Interviewer: This site on a Vibrio SmpA/OmlA domain lipoprotein mixes greasy side chains, acidic groups and exposed backbone. How does a nanobody cover the first while giving the others polar partners?

The target sequence: MKRTTSLSLMMFCLLGMTACSSVETGRPINYSMMERFTLGISTQENVKLTLGHPQAVVYVDDRTVYQYRFLKKTYNTKYIQAVDLVFNKQQRLIDITINDGQNDMLE

The starting nanobody: QVQLQESGGGLVQAGGSLRLSCAASGQTSSINQMGWFRQAPGKEREFVALIYWSSGTTYYADSVQGRFTISRDNAETTVYLQMNSLKPEDTAVYYCAALVFYSSGGRGAENYWGQGTQVTVSS

Folding the sequences together gives this model.
Amino acid sequence: MKRTTSLSLMMFCLLGMTACSSVETGRPINYSMMERFTLGISTQENVKLTLGHPQAVVYVDDRTVYQYRFLKKTYNTKYIQAVDLVFNKQQRLIDITINDGQNDMLE
Amino acid sequence: QVQLQESGGGLVQAGGSLRLSCAASGQTSSINQMGWFRQAPGKEREFVALIYWSSGTTYYADSVQGRFTISRDNAETTVYLQMNSLKPEDTAVYYCAALVFYSSGGRGAENYWGQGTQVTVSS
């Protein structure tokens, strides 16, 4: 059940455990918008304008990693999107890692 | 899955030329862009050149603009880097990269790297 509940942290639906609810954390990541990202060229600002603020920013050596995470659970499915975007010291995109979780109900 | 294999590296004198090739194999139909990065010892991997597969639009790092040319061969899913007026500063392992966007199934995008080919420019 994809729903519009924005701040759905504690809104586990005790009444609708079988059919009525899904729990979402983060924002869905639109991969088609990412097709415009150009390795070596796209900047941190370009990425933020496209995907919004990352859920986490990690600094490793001279690199900056933007992490985007989306989780959707229903009573019988779990869908995860995990995107890491790595930037060099000049704030240019140098690596993309996408890790989609298992999804039993996805069509 | 996409596999990338570079070739064409070697030793060349300053001012000389080399041509690198990168052949892609596997599920290549969804390649969005291919290009070249390089890494000298003790330095981070840096962008060199990139070509968008469908449009043929090219981009270059400032340090190679005017000296390097990226091109492609759609029939063999191969990208080339023509390197002219080489300088000792161009010495590095050159890596081919490909960014693939999948169109369905909850998968998104993935970039692949080749194993690299050494380019050494002697003064």

Designer: The structures and effects I describe are a model's predictions, plausible but unmeasured. Numbering is sequential along each chain, without an antibody scheme.

Interviewer: If the nanobody acquires p.Tyr52Arg and p.Phe101Tyr, which way does predicted binding move?

Designer: Upward, making this mutant the current lead. In CDR2, Tyr52 hydrogen-bonds to target Thr38 and the Arg36 backbone; arginine keeps both bonds and reaches the Glu35 backbone. In CDR3, Phe101 rests on target Met34 and Glu35, while tyrosine bonds to the Met34 backbone. Either mutation could be responsible.

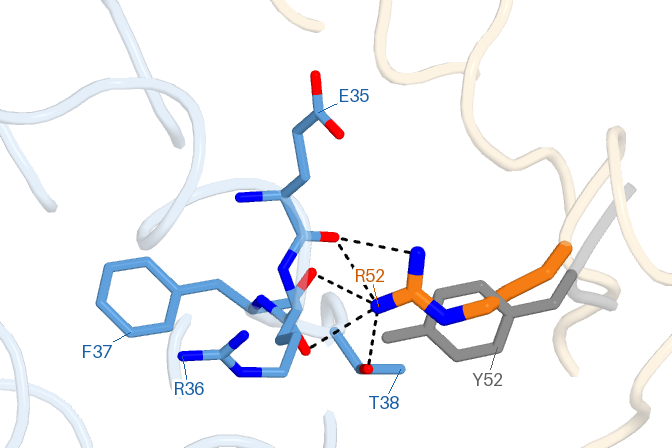
Position 52 in p.Tyr52Arg beside target Glu35 to Thr38, with the old side chain gray, the new orange and the target blue. Each close-up shows one of several predicted models, with close polar atoms joined by dashes; the text counts only contacts that most of the models share.

Interviewer: Is p.Gln33Val expected to increase affinity?

Designer: No, a large decrease is expected. Gln33 in CDR1 hydrogen-bonds to the backbone of target Phe37 and Leu39. Valine cannot, which probably explains why the mutant has no reliable placement.

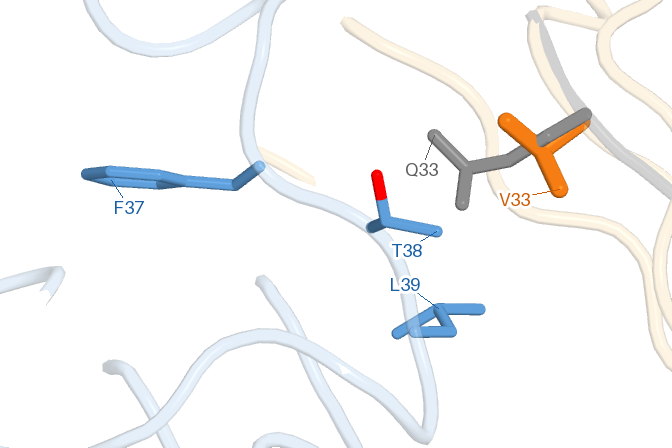
The p.Gln33Val mutant laid onto the earlier pose, with target Phe37, Thr38 and Leu39.

Interviewer: Sort p.Tyr59Ile with p.Gly106Arg: stronger, weaker or unchanged?

Designer: Weaker, by prediction. Tyr59 in CDR2 covers target Thr38 and Ile41, and Gly106 in CDR3 pairs backbones with target Asp100. The new pose is uncertain; losing either the ring or glycine's flexibility might hurt.

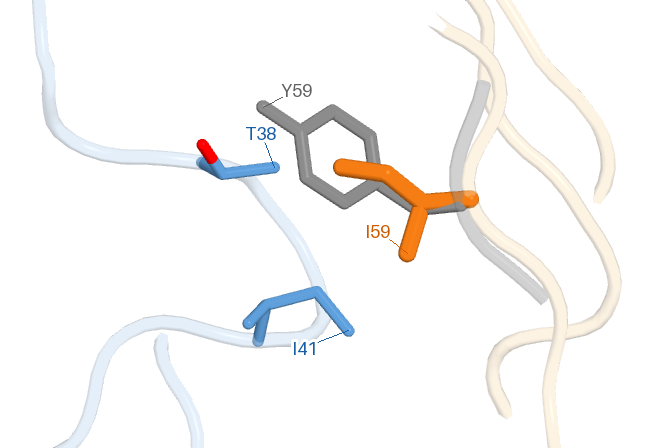
The p.Tyr59Ile mutation beside target Thr38 and Ile41.

Interviewer: Suppose the current lead takes p.Arg52Asn, p.Gly106Leu and p.Asn111Gly. Where does binding go?

Designer: Sharply downward in the model, with no dependable pose. Arg52's reach and Gly106's flexibility go together with CDR3's Asn111, which bonds to target Asp95 and the Ile94 backbone and touches Leu39. I cannot separate those losses.

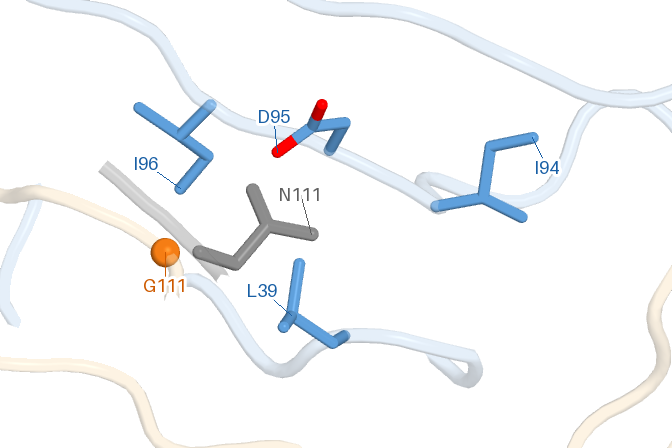
The p.Asn111Gly mutation beside target Leu39, Ile94, Asp95 and Ile96.

Interviewer: Should p.Leu50Asn, p.Arg52Pro and p.Leu99Glu raise affinity?

Designer: No, predicted affinity falls steeply, and the docking is unresolved. Leu50 in CDR2 only grazes target Thr38 and Leu39, but Leu99 in CDR3 sits against target Leu39 and Ile96, where a charge would probably be costly. Proline also removes Arg52's hydrogen bonds.

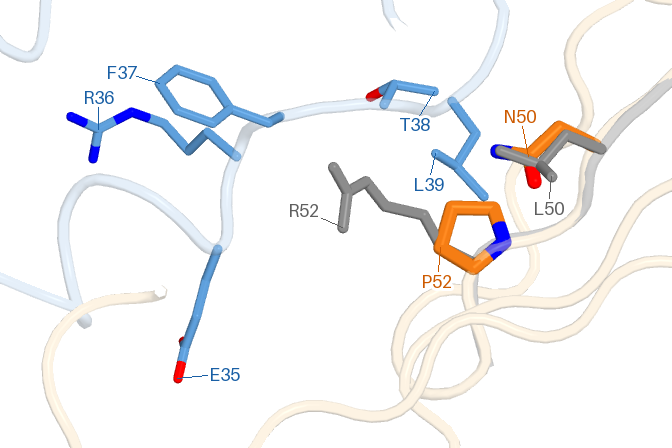
The mutant with p.Arg52Pro and p.Leu50Asn laid onto the earlier pose, with target Glu35 to Leu39.

Interviewer: Which bin takes p.Leu50Phe with p.Ser104Gly?

Designer: Much weaker predicted binding, without a trustworthy pose. Leu50 makes little contact and CDR3's Ser104 none consistently, so lost contacts explain little. The ring may crowd its surroundings, or glycine may loosen the loop.

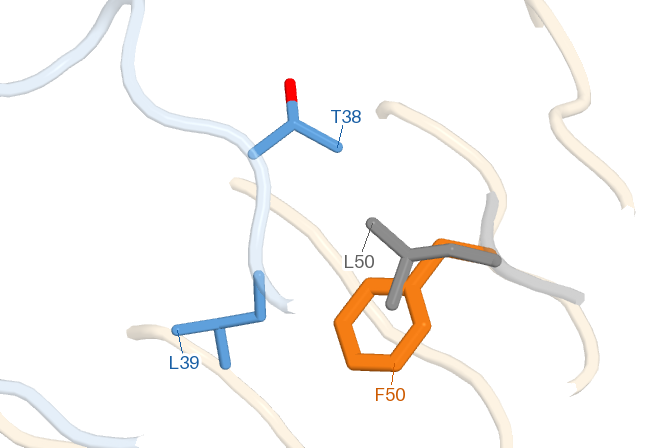
The p.Leu50Phe mutation beside target Thr38 and Leu39.

Interviewer: With p.Ala109Pro and p.Asn111Leu, which direction?

Designer: Strongly upward, the model says, and both enter the current lead. Ala109 in CDR3 pairs backbones with target Ile98; proline gives that up but nestles against Tyr31, Met34 and Ile98. Leu111 sheds asparagine's hydrogen bonds while staying against target Leu39 and Asp95. Nonpolar coverage and a stiffer loop plausibly outweigh the lost bonds, though the credit is shared.

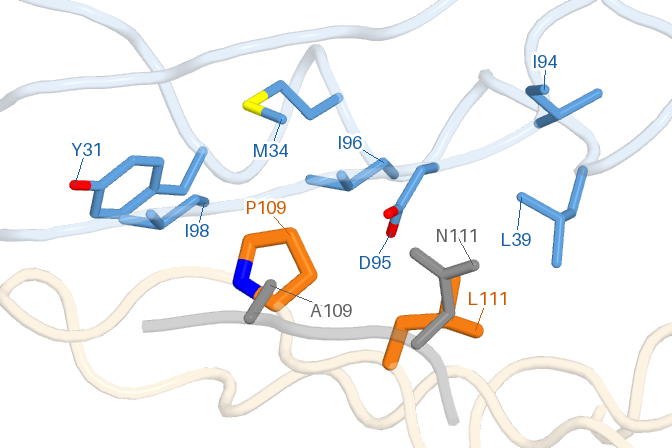
The p.Asn111Leu and p.Ala109Pro mutations with target Tyr31, Met34, Leu39, Asp95 and Ile98.

Interviewer: Is an increase expected from p.Leu50Tyr?

Designer: No, a large decrease is expected. Tyrosine presses on target Leu39, which leucine merely brushes, so the contacts alone don't explain it. Alongside the phenylalanine mutant, it suggests too little room for a ring.

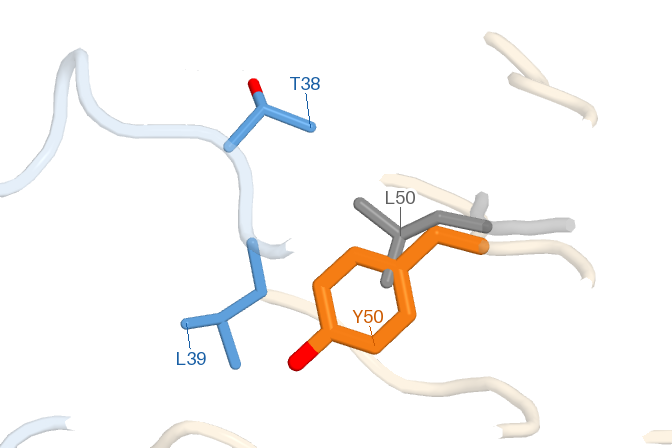
The p.Leu50Tyr mutation beside target Thr38 and Leu39.

Interviewer: How would you classify p.Arg107Glu with p.Gly108Ser, both in CDR3?

Designer: Essentially no predicted change, so neither stays. Position 107 skims target Tyr31 with either charge. Ser108 trades glycine's backbone bond to target Asp100 for contact with Tyr31 and Ile98, while Pro109 loses target Met34. These shifts may cancel.

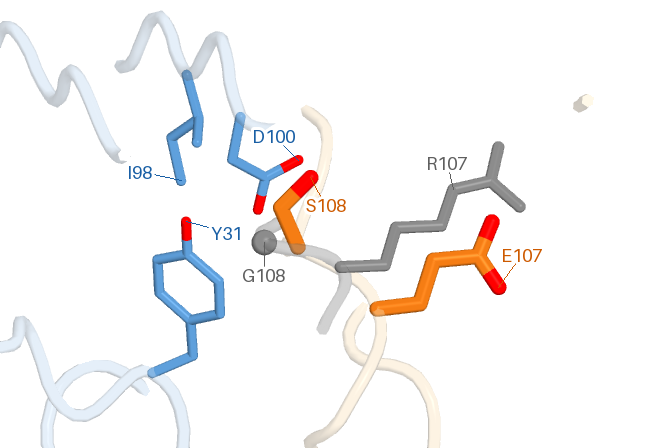
The p.Gly108Ser and p.Arg107Glu mutations beside target Tyr31, Ile98 and Asp100.

Interviewer: If we add p.Ala97Ser, where does binding move?

Designer: Probably nowhere; the prediction stays about flat, and alanine remains. This CDR3 position goes from no consistent contact to grazing target Leu39, apparently too peripheral to matter much.

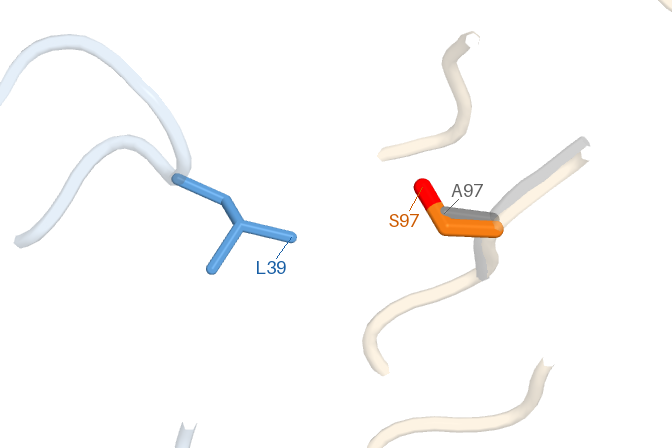
The p.Ala97Ser mutation beside target Leu39.

Interviewer: Is p.Gly108Arg expected to improve affinity?

Designer: Yes, an increase is expected, and it joins the current lead. Glycine offers only a backbone bond to target Asp100. Arginine forms a salt bridge there, bonds to the Ile98 backbone and lies along Tyr31 and Ile98. Its long stem and charged tip seem suited to this mixed patch.

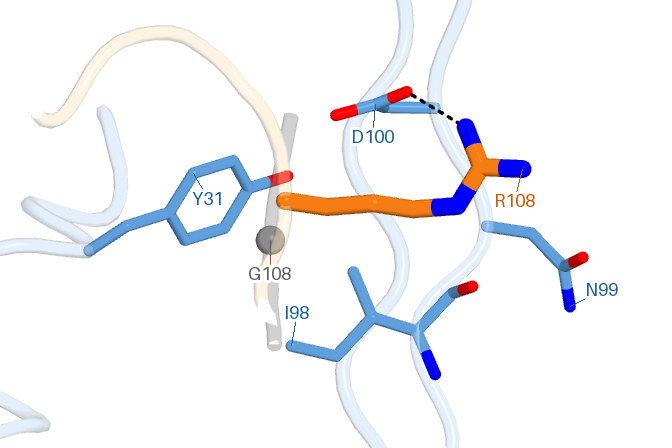
The p.Gly108Arg mutation beside target Tyr31, Ile98, Asn99 and Asp100.

Interviewer: Stronger, weaker or unchanged for p.Arg108Leu with p.Leu111Val?

Designer: Much weaker, as modelled. Leu108 still covers target Tyr31 and Ile98 but forfeits the salt bridge and hydrogen bond. Val111 adds contact with target Ile96, just as binder Leu99 loses it. Either the missing polar tip or that repacking could be at fault.

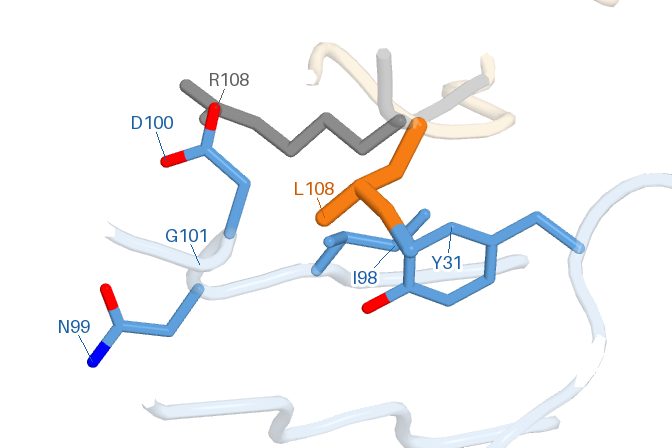
The p.Arg108Leu mutation beside target Tyr31, Ile98 and Asp100.

Interviewer: Give the current lead p.Leu50Val, p.Tyr101Phe and p.Arg108Gly. Which way?

Designer: Upward in the prediction, and all three carry forward. Val50 touches the target as lightly as leucine. Phe101 stays on target Met34 and Glu35 without tyrosine's hydrogen bond, and Gly108 exchanges arginine's contacts for the backbone bond to Asp100. Those losses don't explain a gain, but binder Gln33 and Phe47 now rest against target Leu39, perhaps because valine leaves room.

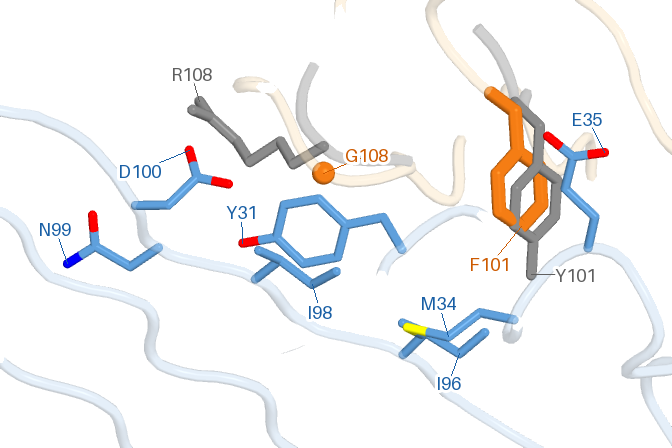
The p.Arg108Gly and p.Tyr101Phe mutations with target Tyr31, Met34, Glu35, Ile98 and Asp100.

Interviewer: Should p.Arg52Leu increase affinity?

Designer: No, little change is expected, and arginine stays. It bonds to target Thr38 and the Glu35 and Phe37 backbone, whereas leucine simply leans on Thr38. Packing can apparently substitute for those bonds.

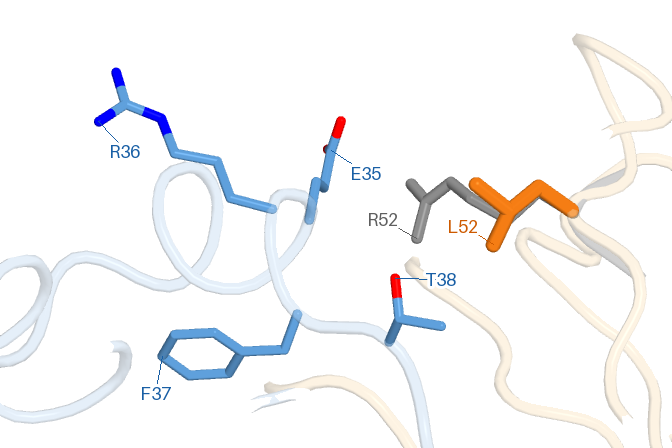
The p.Arg52Leu mutation beside target Glu35 to Thr38.

Interviewer: Where do p.Arg52Pro, p.Leu99Tyr and p.Leu111Gly belong?

Designer: Among the much weaker predicted binders. Pro52 has no stable contact, and Gly111 leaves target Leu39 and Asp95, just brushing Ile96. Tyr99 keeps Ile96 and adds Leu39 and a bond to the target's Met34 backbone, yet binder Phe101 loses Met34. Vacating two contact positions may outweigh whatever tyrosine offers.

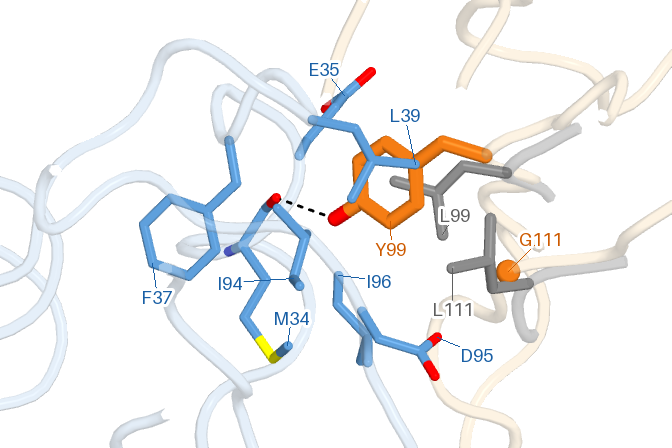
The p.Leu99Tyr and p.Leu111Gly mutations with target Met34, Leu39, Asp95 and Ile96.

Interviewer: With p.Gly108Ser, p.Pro109Ser and p.Leu111Asn, which way does binding go?

Designer: Far downward, by prediction. Ser108 loses the bond to target Asp100. Ser109 bonds to the target's Ile96 and Ile98 backbone but abandons Tyr31 and Met34, and Asn111 bonds to the Ile94 backbone but releases Leu39. Extra hydrogen bonds seem poor compensation for that nonpolar coverage.

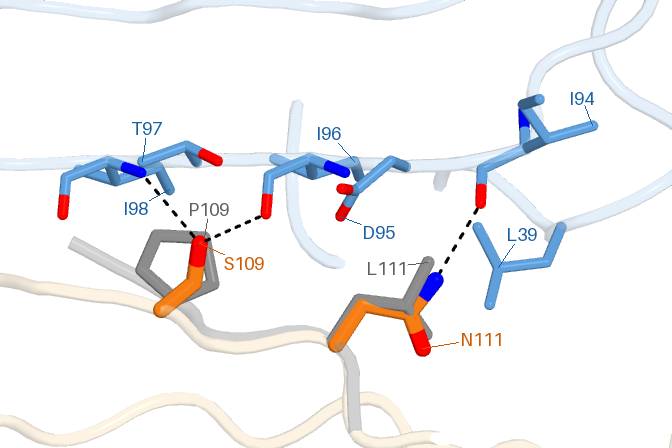
The p.Pro109Ser and p.Leu111Asn mutations, with the old binder laid onto the new pose beside target Leu39 and Ile94 to Ile98.

Interviewer: Which design comes out best?

Designer: The one carrying p.Leu50Val, p.Tyr52Arg, p.Ala109Pro and p.Asn111Leu. Its interface is confidently modelled, and its predicted binding far exceeds the starting nanobody's.

Its sequence: QVQLQESGGGLVQAGGSLRLSCAASGQTSSINQMGWFRQAPGKEREFVAVIRWSSGTTYYADSVQGRFTISRDNAETTVYLQMNSLKPEDTAVYYCAALVFYSSGGRGPELYWGQGTQVTVSS

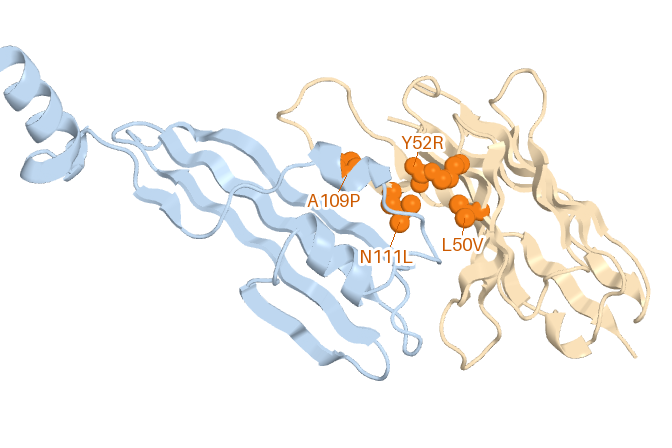
The whole final complex, with the target pale blue, the binder pale orange and side chains differing from the start as orange spheres.

Interviewer: What does this target want from a binder?

Designer: The predictions favor glutamine at binder position 33, bonding to the backbone of the target's loop, with binder Phe37, Phe47 and Tyr59 covering that loop from Thr38 to Ile41. Position 52 accepts arginine or leucine. In CDR3 they favor nonpolar side chains: Leu99 on target Ile96, Phe101 on Met34 and Glu35, Pro109 on Tyr31, Met34 and Ile98, and Leu111 on Leu39 and Asp95. Position 108 does well as glycine or arginine, both engaging target Asp100.

They favor a modest aliphatic residue at 50 and disfavor rings there. Proline at 52, glycine at 111 and replacements for Gly106 also look risky, although each appears only alongside other mutations. Finally, they argue against trading the nonpolar coverage at 109 and 111 for more hydrogen bonds.